Q: The target is arsenate reductase from Campylobacterota: MIKVYGIKNCGSVKKALHFLEEHKIQYEFIDFKKTPPSQEELELWLKTIPLTTLCNHKGTTYKKLGLKDKNLSQEEIKDYLLKEPTLIKRPVISTPNETIVGFDLEKYEKMQW

The starting minibinder is: MSKKEQLIEILEKARDVIYKKLEAKPDKNVRIALEDSERKIERLKNDEIPEKEVQEIIEDMYDMFGQFVDFNDAEEDVSDQLFKLASQ

Backbone model:
Amino acid sequence: MIKVYGIKNCGSVKKALHFLEEHKIQYEFIDFKKTPPSQEELELWLKTIPLTTLCNHKGTTYKKLGLKDKNLSQEEIKDYLLKEPTLIKRPVISTPNETIVGFDLEKYEKMQW
Amino acid sequence: MSKKEQLIEILEKARDVIYKKLEAKPDKNVRIALEDSERKIERLKNDEIPEKEVQEIIEDMYDMFGQFVDFNDAEEDVSDQLFKLASQ
């Protein structure tokens, strides 16, 4: 089962869902704000996705929390992602074969769904 | 002025700024941003977005602007307005 994690009104998430629906790919949408990722889910994603890629350092939450100035360790950044899911770059798409982050049409077209 | 009404006003400025950026140099990502801004404005004006979801739209628009490089003053002003609104 393909899982799409994100925020309902995120443009990148909407584009990803539109692609999946147009290609008749079944998925489950998981709203980060209603169902934050578990530590186990985060660790699974981090097996293939760098922490620096997964963290949305250009977003409003990152700026509001002042994280650039806090000199955080990798473990501290992981803890922040669990507590503040809006720090996680969107969408996160988990397939049986891989986990990908963000909307990338060229990647989507080459993937085996 | 409500948060939704403030957002509509800022998005109209964003659309104009993005349109000028697209005119100066055609760019697929800039065109996507223009189309996204126009859709957000239309949906907000048509009451298709509940008030409780307005914050998410502000944050999404801010993130989209963060993907642009080489901001001019007008683009930076829009980005600053979005952040201020997101922080209320």

A: All structures and binding effects here are computed predictions, not measurements.

Q: What does Ile58Val do in the binder's third helix?

A: The starting design has no reliable placement on the target, so Ile58's contacts are unknown. Predicted binding is reduced. The variant is also unplaced, leaving no structural explanation, and the start remains the working design.

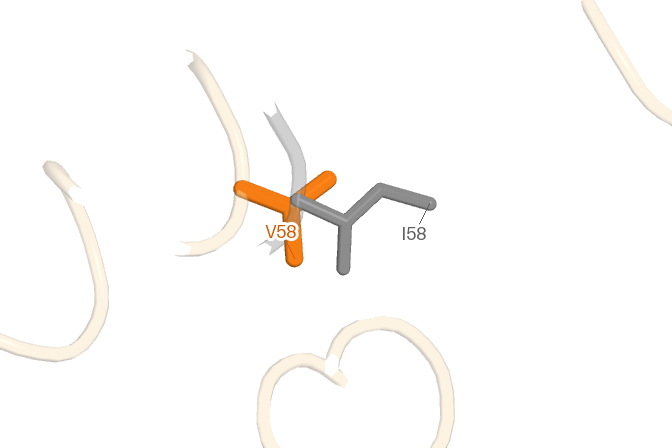
Ile58Val, with the old binder overlaid on the new pose, shows the old side chain in gray and the new in orange, with no target residue (otherwise blue) close enough to draw. Each close-up shows one of several predicted models, with close polar atoms joined by dashes; a bond that most other predictions lack is treated as absent in the text.

Q: And Gln67Asn, in the same helix?

A: Gln67's contacts are likewise unknown. The substitution is predicted to improve binding and is kept. Asn67 rests against target Lys58, so the shorter amide may fit this loop better.

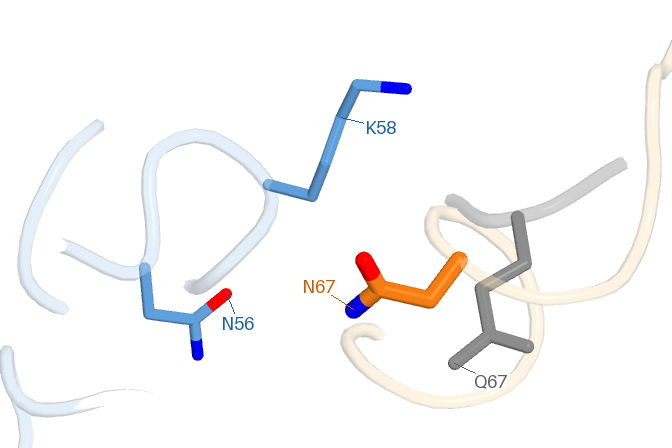
Gln67Asn beside target Asn56 and Lys58.

Q: What about Arg39Ala/Phe83Leu?

A: Arg39, in helix 2, has no stable contact; Phe83, in helix 4, lies against target Thr60, Lys63 and Lys64. The pair is predicted to weaken binding and is dropped. Docking becomes uncertain, perhaps through lost aromatic packing, though this step cannot separate the substitutions.

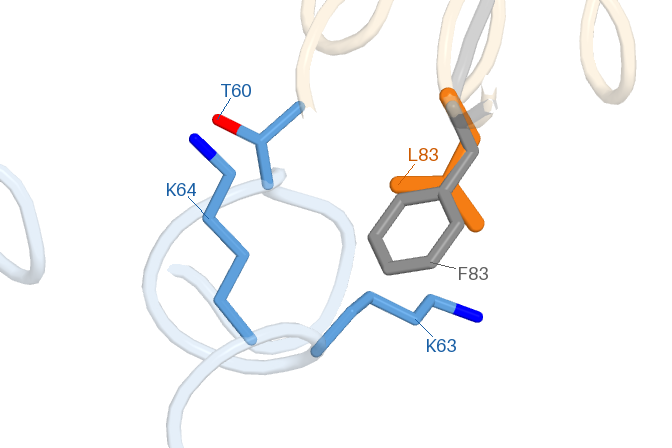
Phe83Leu with target Thr60, Lys63 and Lys64.

Q: How does Glu23Lys/Ile32Met/Arg39Asp fare?

A: Ile32, in helix 2, meets target Lys15 and Phe103; Arg39 and helix 1's Glu23 lack lasting contacts. Predicted affinity increases, making this the working design. Met32 keeps both partners, Asp39 grazes target Lys14, and Lys23 stays unengaged. Binder Lys40 hydrogen-bonds to target Asn9's backbone, though it nears Lys14's like charge. Binder Glu59's backbone bonds to target Thr60, while binder Asn67 leaves target Lys58. Aspartate may suit this lysine-rich surface, but the credit cannot be divided.

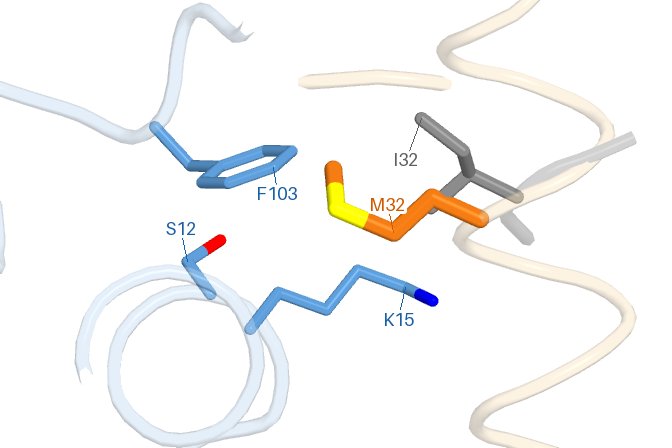
Ile32Met with target Ser12, Lys15 and Phe103.

Q: And Asp36Thr/Met64Leu/Asn67Val?

A: Asp36 in helix 2 brushes target Gly11, Met64 in helix 3 covers it, and Asn67 hydrogen-bonds to target Asn56. This step is predicted to destabilize the complex greatly and is discarded. No dependable pose remains. Valine cannot replace the amide's hydrogen bond, which may contribute.

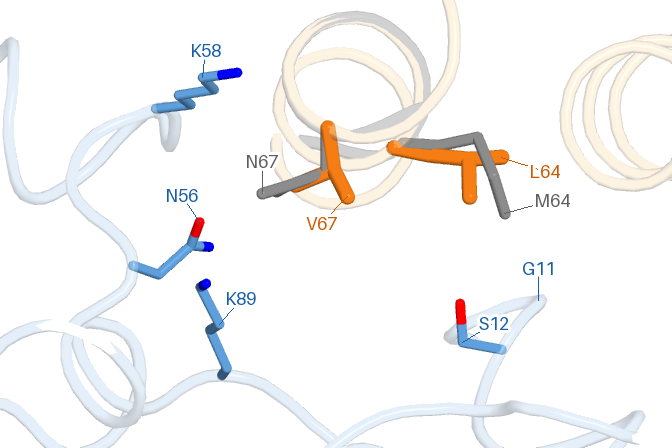
Asn67Val and Met64Leu, overlaid on the earlier pose, near target Gly11, Ser12, Asn56 and Lys58.

Q: What does Met64Tyr do?

A: Met64 sits against target Gly11. Predicted binding is reduced, so methionine stays. Tyr64 meets target Lys15 instead, and the binder loses Glu35's salt bridge to that lysine and Lys40's bond to target Asn9. A rigid ring probably fits less easily than a flexible chain.

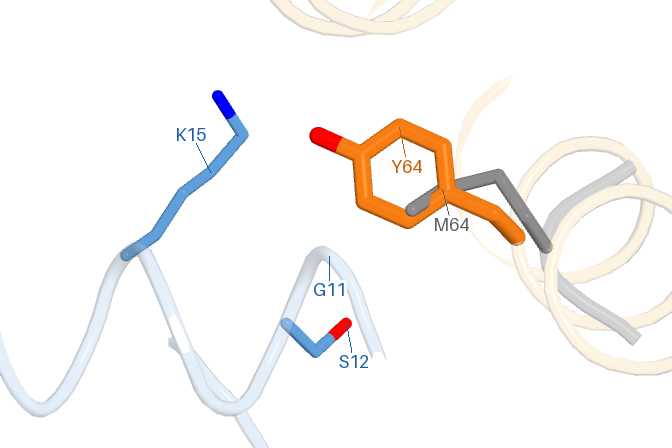
Met64Tyr with target Gly11, Ser12 and Lys15.

Q: And Phe68Tyr?

A: Phe68, in helix 3, only skims target Ser12. The substitution is predicted to strengthen binding greatly and is carried forward. Tyr68 and binder Met64 both settle against Ser12, and the tyrosine hydrogen-bonds to target Phe103's backbone. That hydroxyl anchor apparently outweighs binder Asp60's lost bond to target Gly11's backbone.

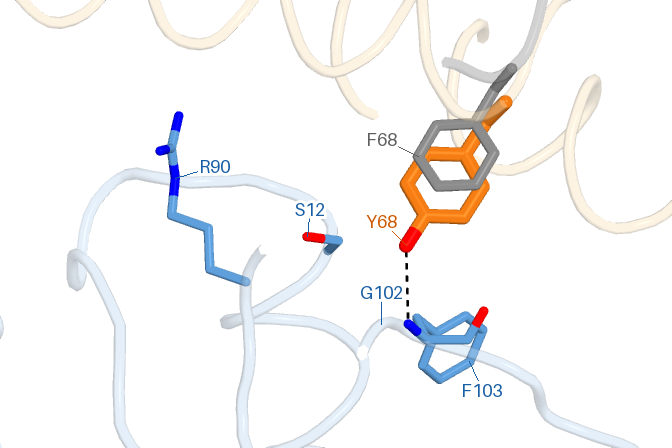
Phe68Tyr with target Ser12, Arg90, Gly102 and Phe103.

Q: What comes of Gln6Lys/Ile57Thr/Ser87Leu?

A: Gln6 in helix 1 has no regular partner, Ile57 in helix 3 contacts target Asn9, and Ser87 in helix 4 grazes target Lys64. Predicted binding is essentially unchanged, and none is kept. Leu87 packs against Lys64, possibly offsetting the loss of Asn9 contacts from binder Glu53, Glu56 and position 57.

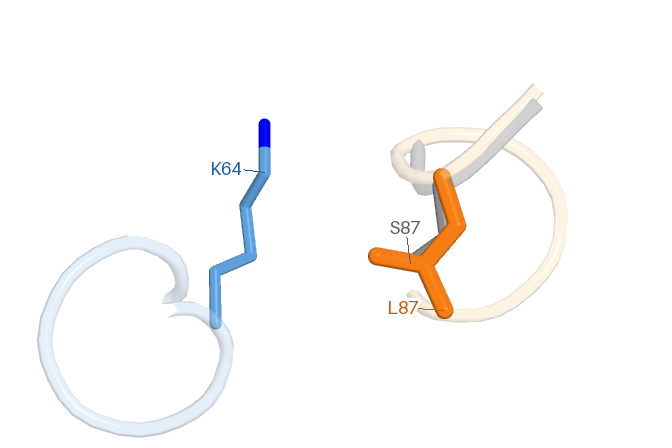
Ser87Leu beside target Lys64.

Q: And Asp73Glu?

A: Asp73, in helix 4, makes no persistent contact. Predicted affinity holds about level, so aspartate stays. Glu73 retains the charge and is equally unengaged.

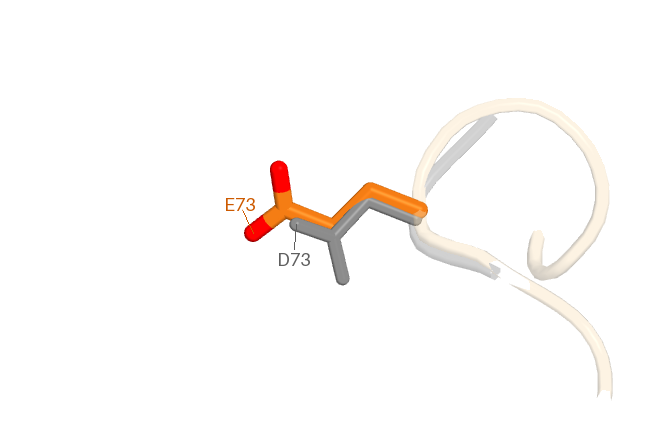
Asp73Glu, with no target residue within drawing range.

Q: How about Met64Tyr/Ser79Met?

A: Met64 now covers target Gly11 and Ser12; Ser79, in helix 4, has no steady partner. The pair is predicted to impair binding severely and is dropped. Tyr64 retains only Ser12, and Met79 adds no contact. Binder Asp60 regains its Gly11 bond, but binder Glu35, Lys40 and Glu59 lose polar links, suggesting the ring shifts the interface.

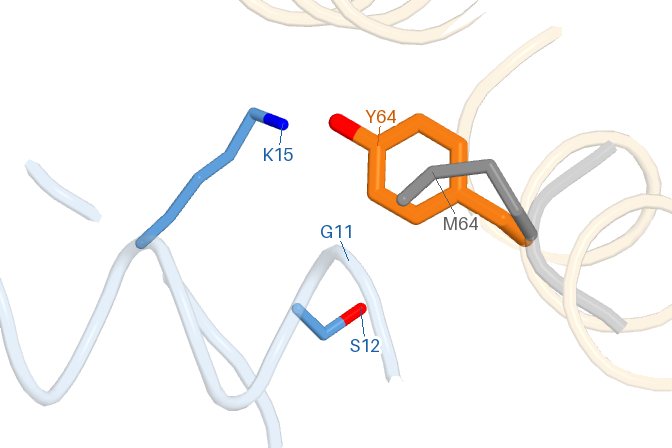
Met64Tyr near target Gly11, Ser12 and Lys15.

Q: What about Val54Ile?

A: Val54, in helix 3, does not consistently touch the target. Predicted binding is about the same, and valine remains. Isoleucine's extra carbon finds no partner either.

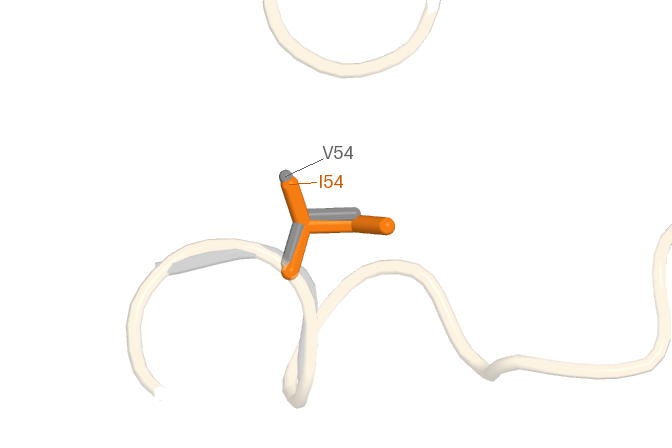
Val54Ile, with no target residue near enough to show.

Q: And Asp63Asn/Phe83Leu?

A: Asp63, in helix 3, touches target Gly59, hydrogen-bonds to target Thr60's side chain and backbone, and forms a salt bridge with target Arg90. Phe83 covers target Thr60, Lys63 and Lys64. Predicted affinity decreases sharply, so neither is kept. Asn63 retains only the backbone bond, and Leu83 only Lys63. Binder Tyr62 gains Lys63 contact, but binder Lys40 and Glu59 lose hydrogen bonds. Lost charge and lost packing could both matter.

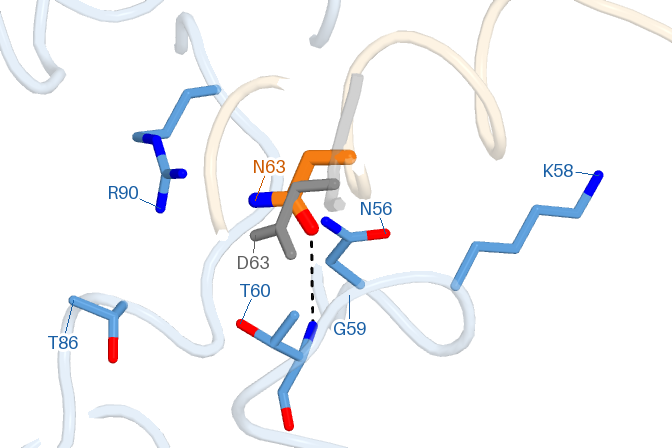
Asp63Asn with target Asn56, Gly59, Thr60 and Arg90.

Q: What does Met64Tyr alone do in this working design?

A: Met64 lies over target Gly11 and Ser12. Predicted binding is greatly reduced, and methionine is retained. Tyr64 again keeps only Ser12; binder Asp60 regains its bond while binder Glu35 and Lys40 lose their links. Tyrosine thus suffices for the penalty without Ser79Met, probably through its bulk.

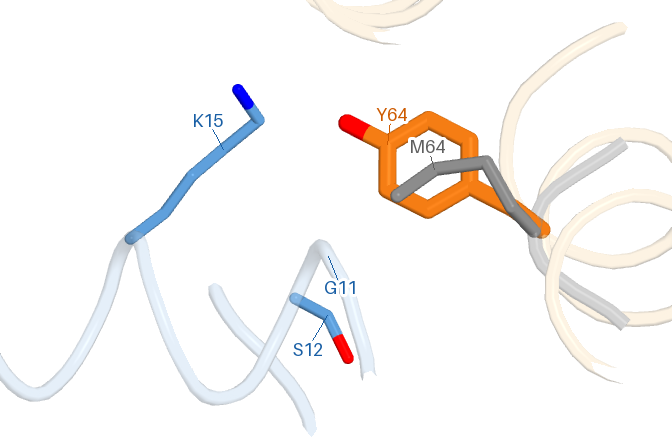
Met64Tyr beside target Gly11, Ser12 and Lys15.

Q: And Phe83Leu alone?

A: Phe83 spans target Thr60, Lys63 and Lys64. Leucine is predicted to weaken binding greatly and is rejected. It merely brushes Thr60 and Lys63, and binder Glu59 loses its backbone bond, although binder Tyr62 reaches Lys63. The broad ring seems better able to cover the threonine and the lysines' hydrocarbon stems.

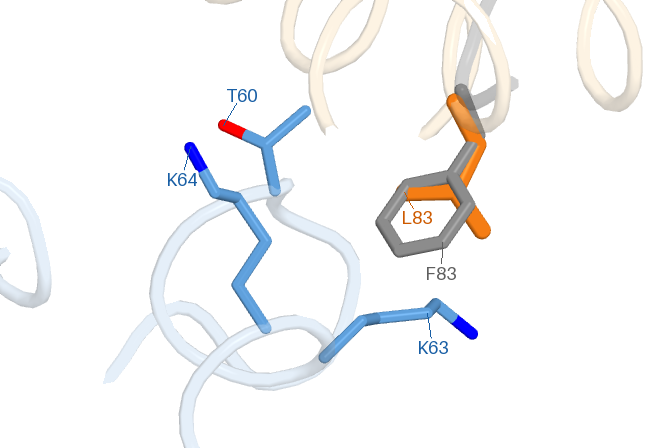
Phe83Leu near target Thr60, Lys63 and Lys64.

Q: How does Met64His fare?

A: Met64's partners remain target Gly11 and Ser12. Histidine is predicted to destabilize the complex severely and is not adopted. The binder has no clear placement; as with tyrosine, a ring may be unable to follow this surface as methionine does.

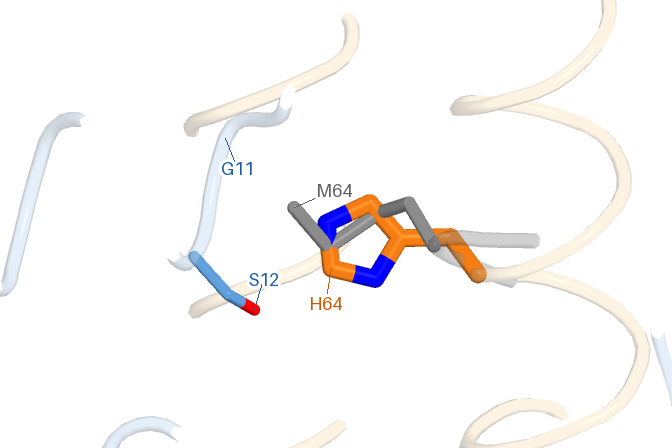
Met64His with target Gly11 and Ser12.

Q: What about Asp60Thr/Ser87Ala?

A: Asp60, in helix 3, touches target Cys10 and forms a salt bridge with target Arg90; Ser87 skims target Lys64. Predicted binding is improved, and both join the working design. Binder Thr60 trades the salt bridge for packing against target Asn9 as well as Cys10, while Ala87 still just reaches Lys64. Threonine's fit or alanine's preference for helices could be responsible.

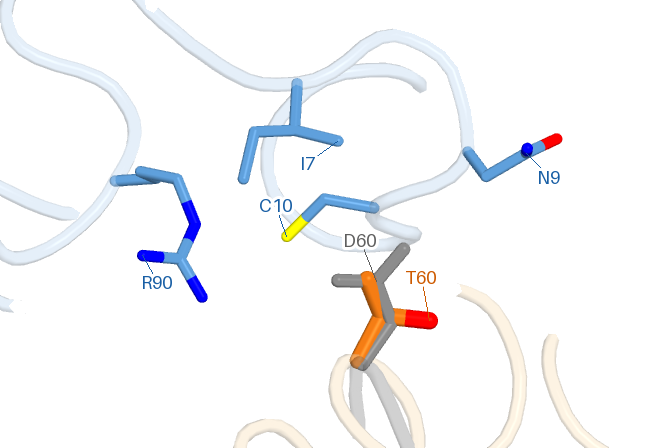
Asp60Thr with target Ile7, Asn9, Cys10 and Arg90.

Q: And Lys40Gln/Glu59Gln/Tyr62Thr?

A: Lys40, in helix 2, bonds to target Asn9's backbone near target Lys14. In helix 3, Glu59 holds target Thr60 and pairs with target Lys64, while Tyr62 covers target Gly59 and Thr60. Predicted affinity decreases steeply, and the set is dropped. No convincing pose emerges, plausibly because a salt bridge and aromatic packing go together.

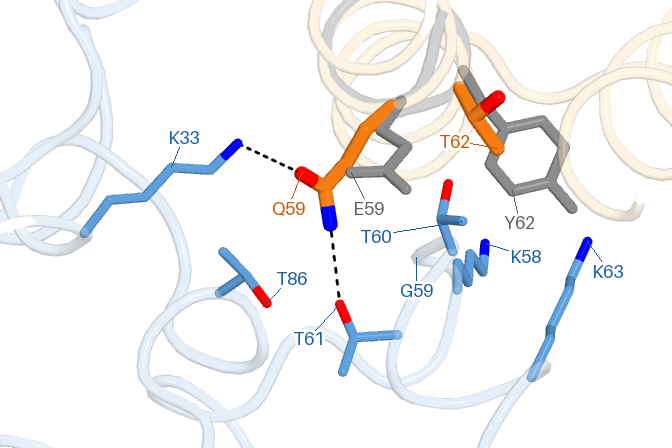
Glu59Gln and Tyr62Thr near target Gly59, Thr60 and Lys63.

Q: What does Arg31Gln do?

A: Arg31, in helix 2, has no lasting target contact. Predicted binding is practically unchanged, so arginine stays. Gln31 has none either, which likely explains the indifference.

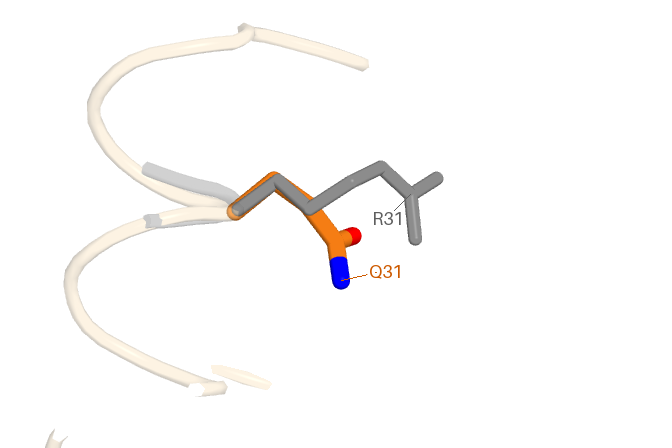
Arg31Gln, with no target residue close enough to appear.

Q: And Met32Gln/Asp39Tyr/Glu56Asn?

A: Met32 lies against target Ser12, Lys15 and Phe103, and Asp39 now forms a salt bridge with target Lys14. Glu56, in helix 3, touches the target's Ile7, hydrogen-bonds to its Asn9 and pairs with its Lys33. The step is predicted to impair binding greatly and is discarded. Placement becomes unreliable, perhaps from removing two negative charges and a hydrophobic contact at once.

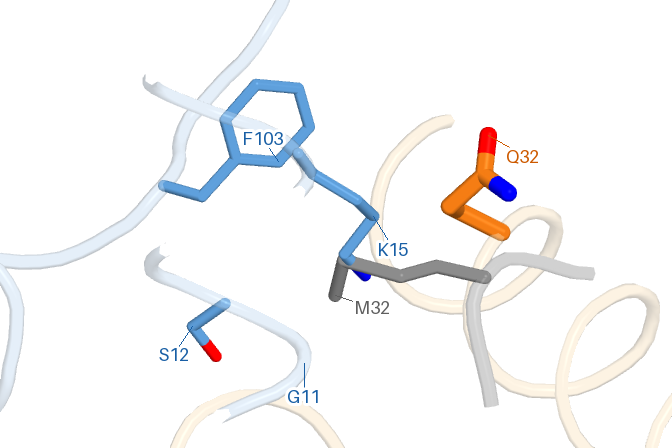
Met32Gln with target Gly11, Ser12, Lys15 and Phe103.

Q: Which design is best overall?

A: The one carrying Glu23Lys/Ile32Met/Arg39Asp/Asp60Thr/Gln67Asn/Phe68Tyr/Ser87Ala. Its interface is confidently modelled, and predicted binding is greatly improved over the start. Its sequence is: MSKKEQLIEILEKARDVIYKKLKAKPDKNVRMALEDSEDKIERLKNDEIPEKEVQEIIETMYDMFGNYVDFNDAEEDVSDQLFKLAAQ

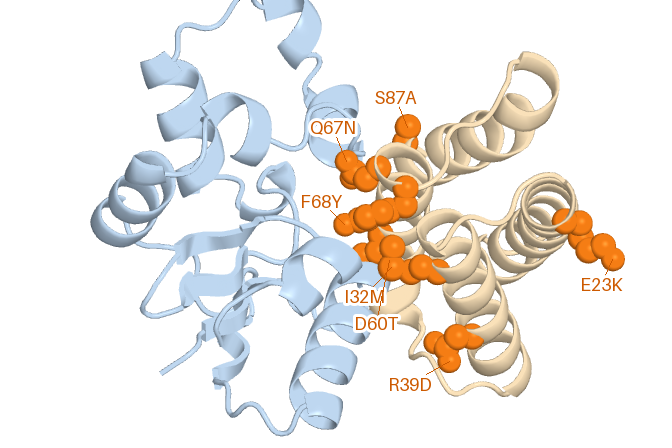
The whole complex, with the target pale blue, the binder pale orange and side chains differing from the start as orange spheres.

Q: What does this target want from a binder?

A: The predictions favor three binder residues most clearly, each supported by a single substitution: Tyr68, whose hydroxyl reaches target Phe103's backbone; flexible Met64 over target Gly11 and Ser12; and aromatic Phe83 across target Thr60, Lys63 and Lys64. They also prefer the short amide of Asn67, beside target Asn56.

The favored model meets the target's positive charges with acids: binder Glu35, Asp39, Glu56, Glu59 and Asp63 pair with target Lys15, Lys14, Lys33, Lys64 and Arg90, respectively. Binder Met32, Thr60 and Tyr62 add packing, though none of these contributions is isolated.

The predictions argue against tyrosine or histidine at binder position 64, leucine at 83, and stripping salt bridges and packing together. Substitutions at the unengaged positions 31, 54 and 73 offer little predicted gain.